The target was a transcription factor, or possibly one domain of it, from an unclassified Tsarbombavirus. The site was a largely helical surface mixing charged side chains, many of them basic, with hydrophobic ones.

Target sequence: MAKTGWENYDLETEMSKCNTAQLLMLFKREDDKYSAECGKFVQLHAHLTDAGKAEMEAKCKSLDEGRQRIALRIAELLTKTK

The binder was an antibody Fv, with its heavy chain (HC) and light chain (LC) each numbered sequentially. Below, binder residues carry a chain label, and unlabelled residues belong to the target.

Starting binder: VH: EVQLQESGAELMKPGASVKISCKATGYTFTDYDIEWIKQRPGHSLEWIGEIDPSDGYTYYNEKVKGKVTFTADASSNTAYMQLSSLTSEDSAVYYCARDNGYLDYWGQGTTLTVSS VL: DIELTQSPATLSVTPGDSVSLSCRASQSVVILLHWYQQKSHESPRLLIKYAYILESGIPSRFSGSGSGTDFTLSINSVETEDFGVYFCQQDWDDVKTFGGGTKLDIK

Modelled complex:
Amino acid sequence: MAKTGWENYDLETEMSKCNTAQLLMLFKREDDKYSAECGKFVQLHAHLTDAGKAEMEAKCKSLDEGRQRIALRIAELLTKTK
Amino acid sequence: EVQLQESGAELMKPGASVKISCKATGYTFTDYDIEWIKQRPGHSLEWIGEIDPSDGYTYYNEKVKGKVTFTADASSNTAYMQLSSLTSEDSAVYYCARDNGYLDYWGQGTTLTVSS
Amino acid sequence: DIELTQSPATLSVTPGDSVSLSCRASQSVVILLHWYQQKSHESPRLLIKYAYILESGIPSRFSGSGSGTDFTLSINSVETEDFGVYFCQQDWDDVKTFGGGTKLDIK
Repeated sequence: MAKTGWENYDLETEMSKCNTAQLLMLFKREDDKYSAECGKFVQLHAHLTDAGKAEMEAKCKSLDEGRQRIALRIAELLTKTK
Repeated sequence: EVQLQESGAELMKPGASVKISCKATGYTFTDYDIEWIKQRPGHSLEWIGEIDPSDGYTYYNEKVKGKVTFTADASSNTAYMQLSSLTSEDSAVYYCARDNGYLDYWGQGTTLTVSS
Repeated sequence: DIELTQSPATLSVTPGDSVSLSCRASQSVVILLHWYQQKSHESPRLLIKYAYILESGIPSRFSGSGSGTDFTLSINSVETEDFGVYFCQQDWDDVKTFGGGTKLDIK
């Protein structure tokens, strides 16, 4: 299976290097990516085979999970130091 | 309407640096990423990387990391690519292109020649 | 990186012939595969987006097909203005890649 740059240790590594402000920038980048890719999925949906729909849906879910992981990390930092 | 105008041809010596410009007209510059593509004579197209002009975010092909720097100036609607430590392998035509999910508009290309 | 393999490398034809150009991906790109034409001394031009959607202003003799890993660009009745190099490009991965090109030459 193809993996995006999101699916593995690369996200956790990037996040571990980030303070809260950098995590907000990382979240914005990944939220923009999520919106773009899911926009493509909606736009192209009628043109896709069942296999293509599954592949694009899986990519969208993976991006959404990455966004959520970044958001969780931000919340953890903000609640531990304030 | 949409047009990407690149800077003129460059003749450079090894070890120098060069900055290629790409001026956008006919659309809202900050709404689309700018992609940079290299083409050596008789070779295919090689993606170098991209810049988001709205916030300056860049993403580079790993093969060119440390060689290339992208910048963008929203006030002049111009994207820039700087190449450092030039070698003969950098001799190529360089294109900028607008990313709309596909590369719908391309600059005319900037020919870079690096010779001893 | 997703590798795109185009074949044949060169295709020699007479105007009026119909041709098909192949692009094969090393892994699925679904339909995020685009086709470009580059004529001698010019910039590439977008022909087909998302495997088969014709870009505005491109003649209807061009068509595309495929999904996943195998893609085809077809030209029905080649005209003299169609000679040049054709590239496929994938946008599934964050790292964009192009095929090696197919040169369409006059016989």

All structures and effects on binding were computed predictions, and none was measured. Each mutant was compared with the parent sequence, meaning the best design up to that point.

The first mutant, HC D55P, removed a CDR-H2 aspartate that formed a salt bridge with Lys28. Predicted affinity held steady. The proline made no lasting contact, but the binder shifted and LC Asp94 settled against Gly5, which may have offset the loss. The swap was not kept.

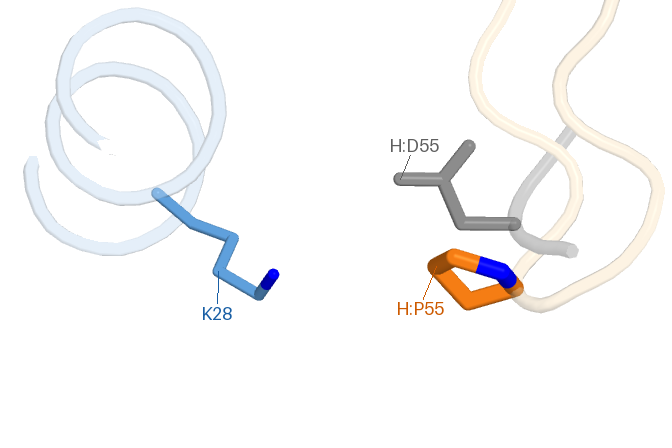
HC D55P beside Lys28, with the old side chain in gray, the new one in orange and target residues in blue. In every panel, a dashed line is a polar contact in that particular model; a bond that most other predictions lack is treated as absent in the text.

LC D93E lengthened a CDR-L3 aspartate that only grazed Lys3. Against the parent sequence, the computed outcome was flat. Glutamate touched Lys3 just as lightly, and elsewhere LC Tyr52 lost side-chain hydrogen bonding and packing with His47. The extra length apparently offered nothing, and the aspartate stayed.

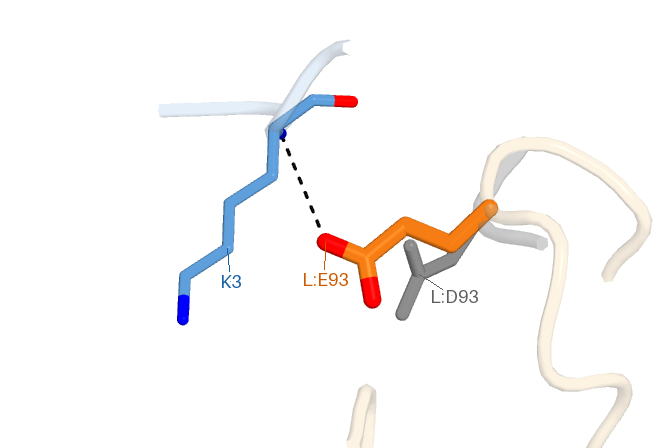
LC D93E with Lys3.

LC V30L enlarged a CDR-L1 valine that packed against Gly52, Glu55 and Met56. Predicted binding was severely impaired, and the mutant could not be placed reliably on the target. Glycine lets a neighbor approach a helix closely, so the longer leucine probably overfilled a snug spot.

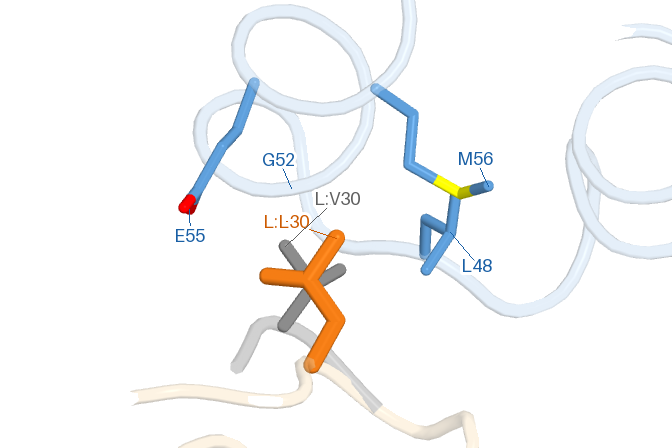
LC V30L with Leu48, Gly52, Glu55 and Met56.

HC Y57S replaced a CDR-H2 tyrosine that lay against Arg29 and hydrogen bonded to it. The modelled interaction was undermined. No dependable pose emerged, but serine was presumably too short to reach the target as the ring had.

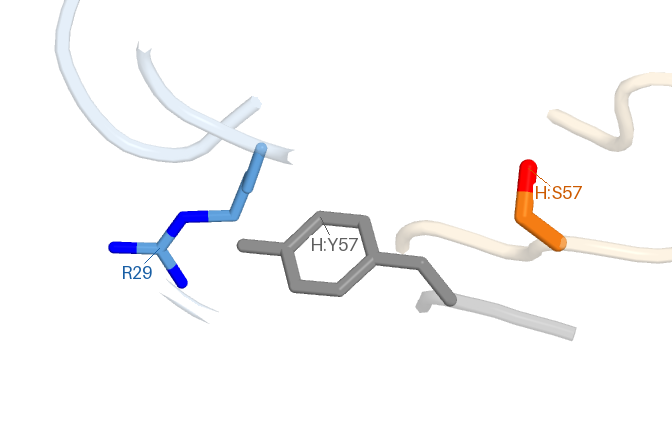
HC Y57S with Arg29.

HC Y57E put an acid in place of that same partner of Arg29. Predicted affinity was badly compromised, and the pose was again uncertain. Although glutamate can pair with arginine, it may have been repelled here by Asp32 and by the nearby HC Asp52 and HC Asp55.

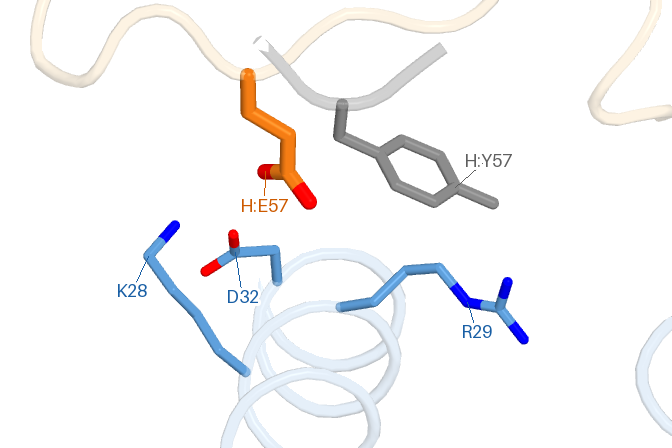
HC Y57E with Lys28, Arg29 and Asp32.

The next mutant was HC Y57Q + LC S28Y + LC V30Q + LC Y50F. The old residues had, respectively, engaged Arg29, hydrogen bonded to Glu55, nestled by Gly52 and rested on Leu44. Predicted affinity fell sharply, with no trustworthy placement. No swap could be singled out, although enlarging LC Val30 had already fared poorly.

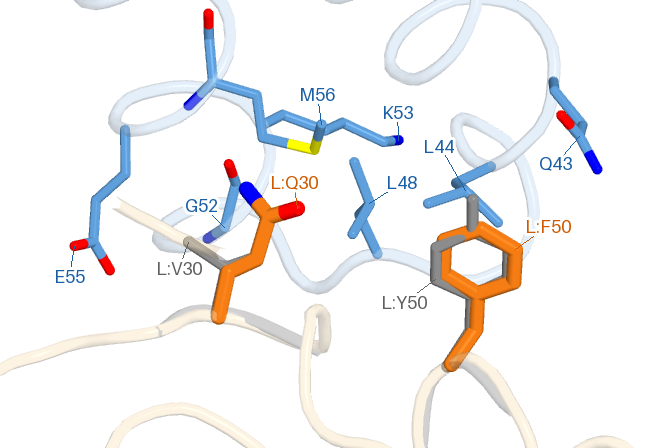
LC V30Q + LC Y50F, overlaid on the parent's pose, with target residues including Leu44, Gly52, Glu55 and Met56.

HC D55S + HC G101S + LC S28L + LC D91K altered, in order, the salt bridge to Lys28, a faint touch on Lys40, the hydrogen bond to Glu55 and a salt bridge to Lys40. The computed outcome was strongly negative, and the binder found no settled position. Pointing a lysine at Lys40 was a plausible cause, but it was not tested alone.

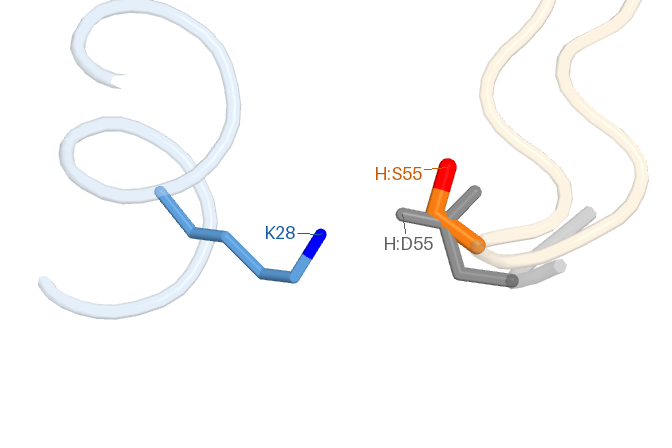
HC D55S, overlaid on the parent's pose, with Lys28.

LC I31T changed a CDR-L1 isoleucine that sat on Leu44 and Leu48. Modelled binding was greatly impaired, leaving no reliable pose. Threonine kept the branched shape but was smaller and polar, probably a poor cover for two leucines.

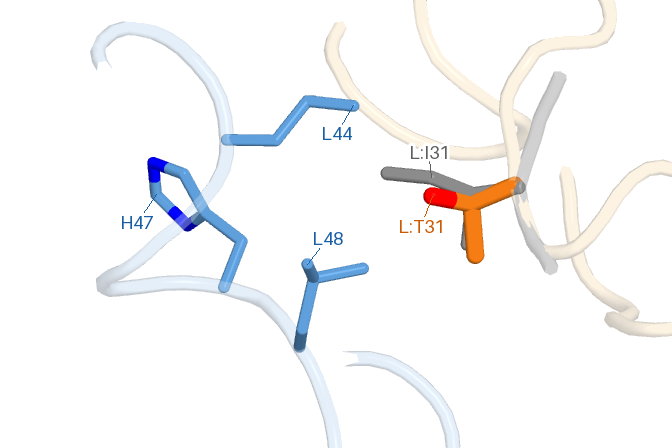
LC I31T with Leu44, His47 and Leu48.

LC L32E put a charge in place of a CDR-L1 leucine that leaned on Met56. The predicted interaction was reinforced, and this mutant became the parent sequence. The pose shifted, with the glutamate lying along Lys40 and forming a salt bridge to it, while HC Asp52 gained a salt bridge to Lys28. These pairings seemed to outweigh both the lost Met56 contact and the like charge of nearby Glu37.

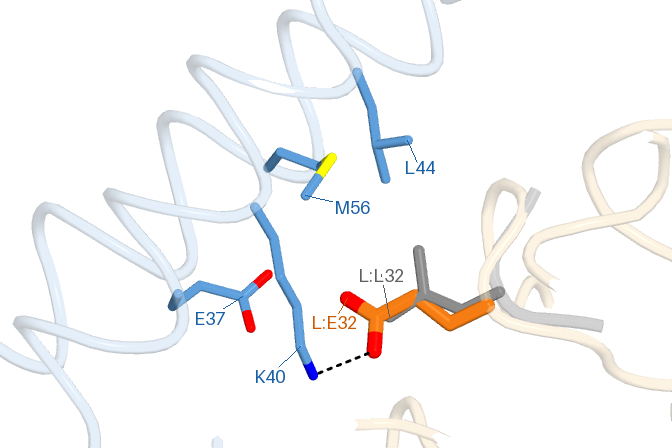
LC L32E with Glu37, Lys40, Leu44 and Met56.

LC Y52S shortened a CDR-L2 tyrosine that hydrogen bonded to His47 and packed against it. Predicted affinity improved, and the swap was carried forward. Serine hardly reached His47, but LC Ile53 now packed there. Removing the ring may have let the loop settle more comfortably against the target.

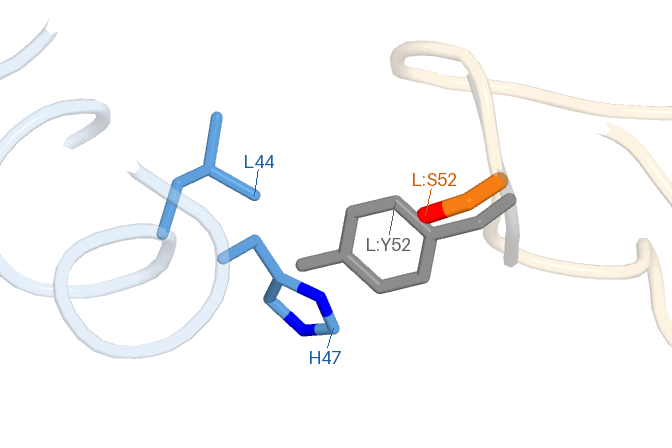
LC Y52S with Leu44 and His47.

In HC Y57F + LC Q27L + LC S28Y + LC D94G, the old residues had, respectively, packed on Arg29, brushed Lys3 and Thr4, hydrogen bonded to Glu55 and formed a salt bridge with Lys33. Predicted affinity dropped steeply. HC Phe57 still lay on Arg29, LC Leu27 had no stable partner, and LC Tyr28 packed on Glu55 and hydrogen bonded to the Gly52 backbone. LC Gly94 only skimmed Asn8, and LC Asp91 lost its pairing with Lys40. The missing salt bridges may have mattered, though blame could not be assigned to one swap.

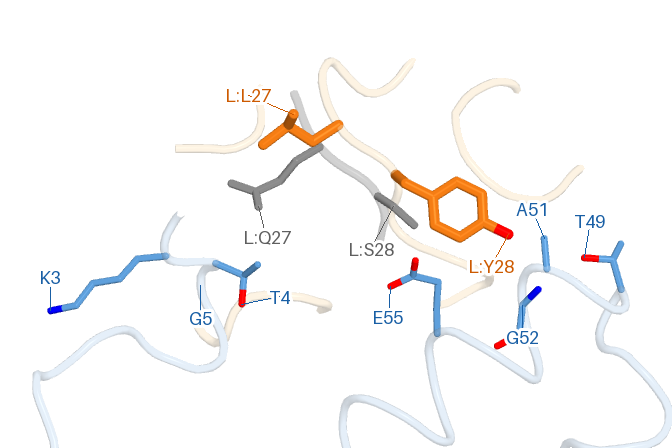
LC S28Y + LC Q27L with target residues including Lys3, Thr4, Gly52 and Glu55.

HC Y57Q + HC G101N + LC D93S + LC K96H replaced, in order, the ring on Arg29, a glycine just touching Lys40, an aspartate loosely near Gly5, Trp6 and Asn8, and a lysine with no regular target contact. The computed outcome was positive, and all four swaps entered the parent sequence. HC Gln57 packed on Met25 and hydrogen bonded to its backbone, HC Asn101 lay against Lys40, and LC Ser93 against Trp6. LC His96 stayed out of contact. In addition, LC Asp94 made a backbone-to-backbone hydrogen bond with Trp6, and LC Val95 met Asn8. A closer fit of CDR-L3 to the target's N-terminal loop probably helped, but the credit belonged to the set.

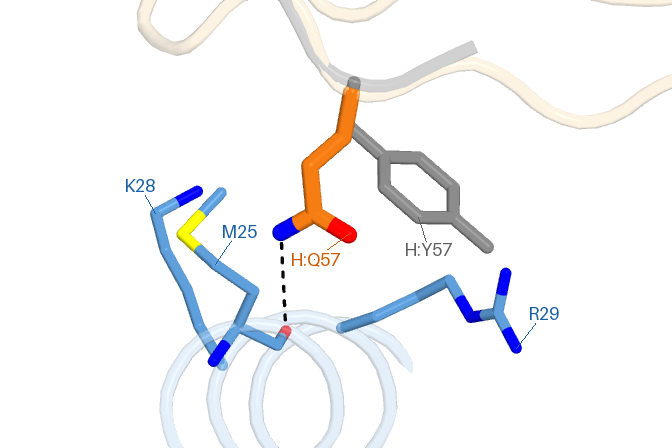
HC Y57Q with Met25, Lys28 and Arg29.

LC S28A removed the CDR-L1 hydroxyl that hydrogen bonded to Glu55. Predicted binding was heavily impaired, and the pose became uncertain. Since little else about the side chain changed, that hydrogen bond was likely an important anchor.

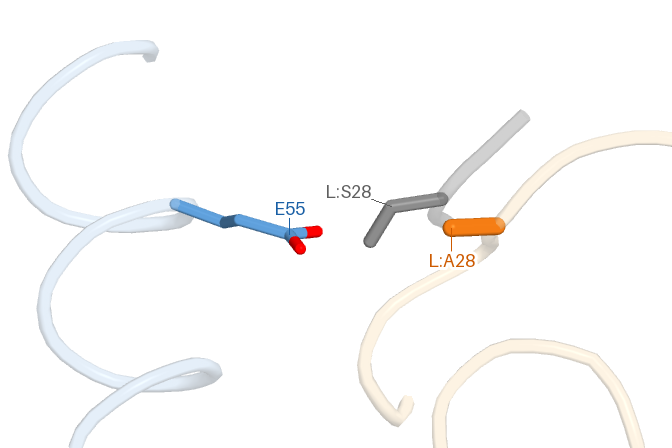
LC S28A with Glu55.

LC I31M put a longer, flexible side chain in place of the isoleucine on Leu44 and Leu48. The modelled interaction was weakened. Methionine kept Leu48 but traded Leu44 for His47, and LC Ile53 lost its own hold on His47. Hydrophobic character alone was apparently not enough.

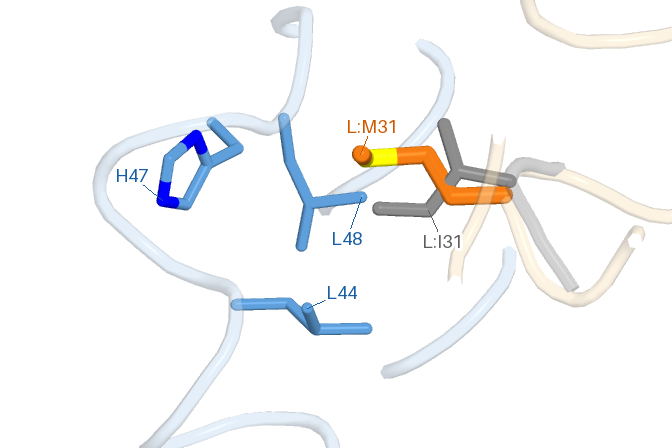
LC I31M with Leu44, His47 and Leu48.

The next mutant was HC D52R + LC S28D + LC D94T + LC V95T. HC Asp52 had paired with Lys28 while sitting near Asp32, and LC Ser28 had bonded to Glu55. LC Asp94 had engaged Trp6, Asn8 and Lys33, and LC Val95 had packed on Asn8. Predicted affinity was severely compromised, with no credible pose. Like charges facing Lys28 and Glu55, along with the lost acid at Lys33, could all have contributed.

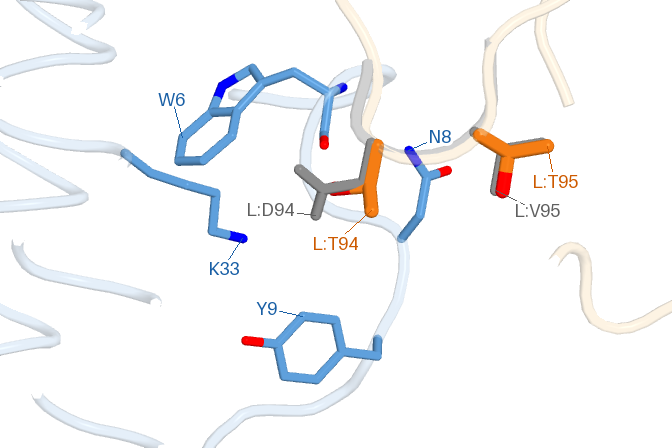
LC D94T + LC V95T, overlaid on the parent's pose, with Trp6, Asn8, Tyr9 and Lys33.

LC I31L moved the branch point of the side chain covering Leu44 and Leu48. Predicted affinity went down. Leucine kept both contacts and added His47, but LC Ile53 left His47, and LC Ser93 and LC Asp94 let go of Trp6. The altered shape may have nudged the whole light chain out of its fit.

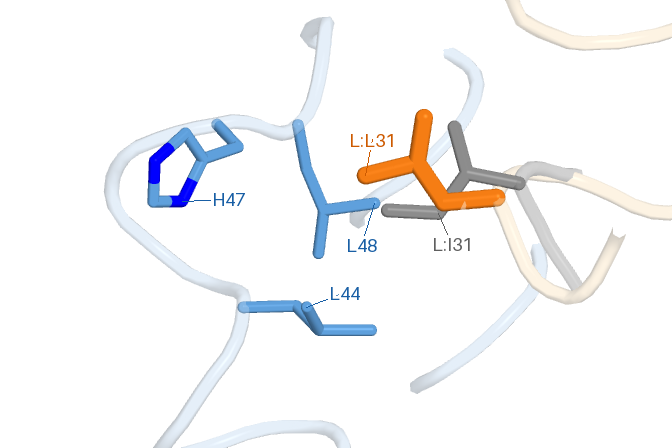
LC I31L with Leu44, His47 and Leu48.

LC Q27S shortened a CDR-L1 glutamine that rested on Gly5. The computed outcome was flat, so the parent sequence was retained. Serine made no persistent contact, suggesting that this position contributed little.

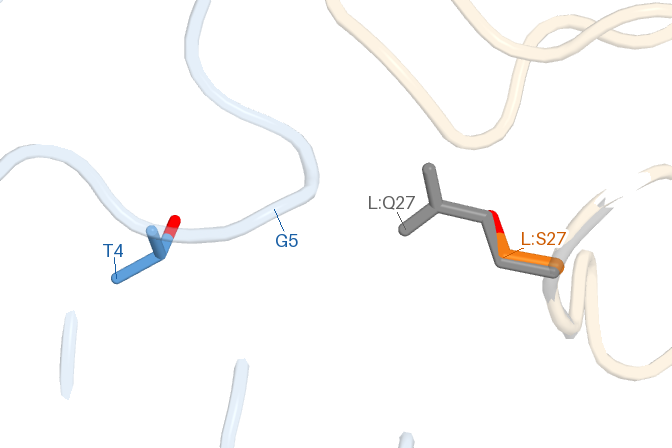
LC Q27S with Thr4 and Gly5.

The best design overall therefore carried HC Y57Q + HC G101N + LC L32E + LC Y52S + LC D93S + LC K96H. It was predicted to bind far better than the starting binder, with moderate confidence in the modelled interface.

Final binder: VH: EVQLQESGAELMKPGASVKISCKATGYTFTDYDIEWIKQRPGHSLEWIGEIDPSDGQTYYNEKVKGKVTFTADASSNTAYMQLSSLTSEDSAVYYCARDNNYLDYWGQGTTLTVSS VL: DIELTQSPATLSVTPGDSVSLSCRASQSVVIELHWYQQKSHESPRLLIKYASILESGIPSRFSGSGSGTDFTLSINSVETEDFGVYFCQQDWSDVHTFGGGTKLDIK

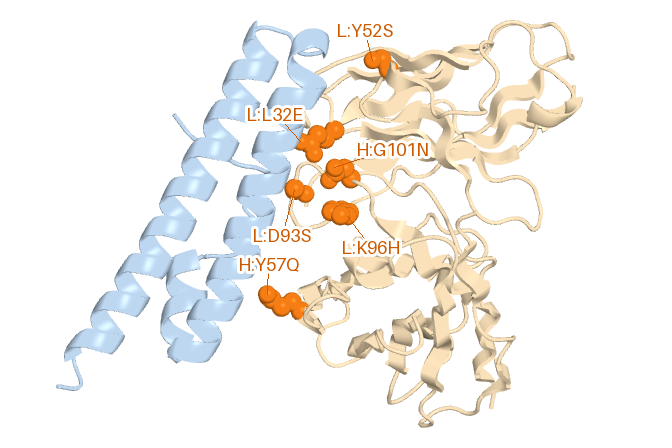
The whole final complex, with the target in pale blue, the binder in pale orange and side chains that differ from the start as orange spheres.

For this target, the predictions favored a precisely fitted CDR-L1: a small hydrogen bond donor at LC 28 for Glu55, a compact valine at LC 30 by Gly52 and Met56, isoleucine at LC 31 over Leu44 and Leu48, and glutamate at LC 32 for Lys40. They also favored a small residue at LC 52, with LC Ile53 covering His47. The best model kept LC Tyr50 on Leu44 and LC Trp92 against Trp6, Glu55, Met56 and Lys59, and it had acids at HC 52 and LC 94 facing Lys28 and Lys33. None of these last four was tested alone. Glutamine at HC 57, asparagine at HC 101 and serine at LC 93 were supported only as a group, together with histidine at LC 96. HC 55, LC 27 and LC 93 each tolerated the single swap tried there.

The predictions argued against removing the LC 28 hydroxyl, enlarging LC 30, making LC 31 polar or reshaping it, and placing serine or an acid at HC 57. More tentatively, they disfavored bringing like charges up to Lys28, Lys40 or Glu55.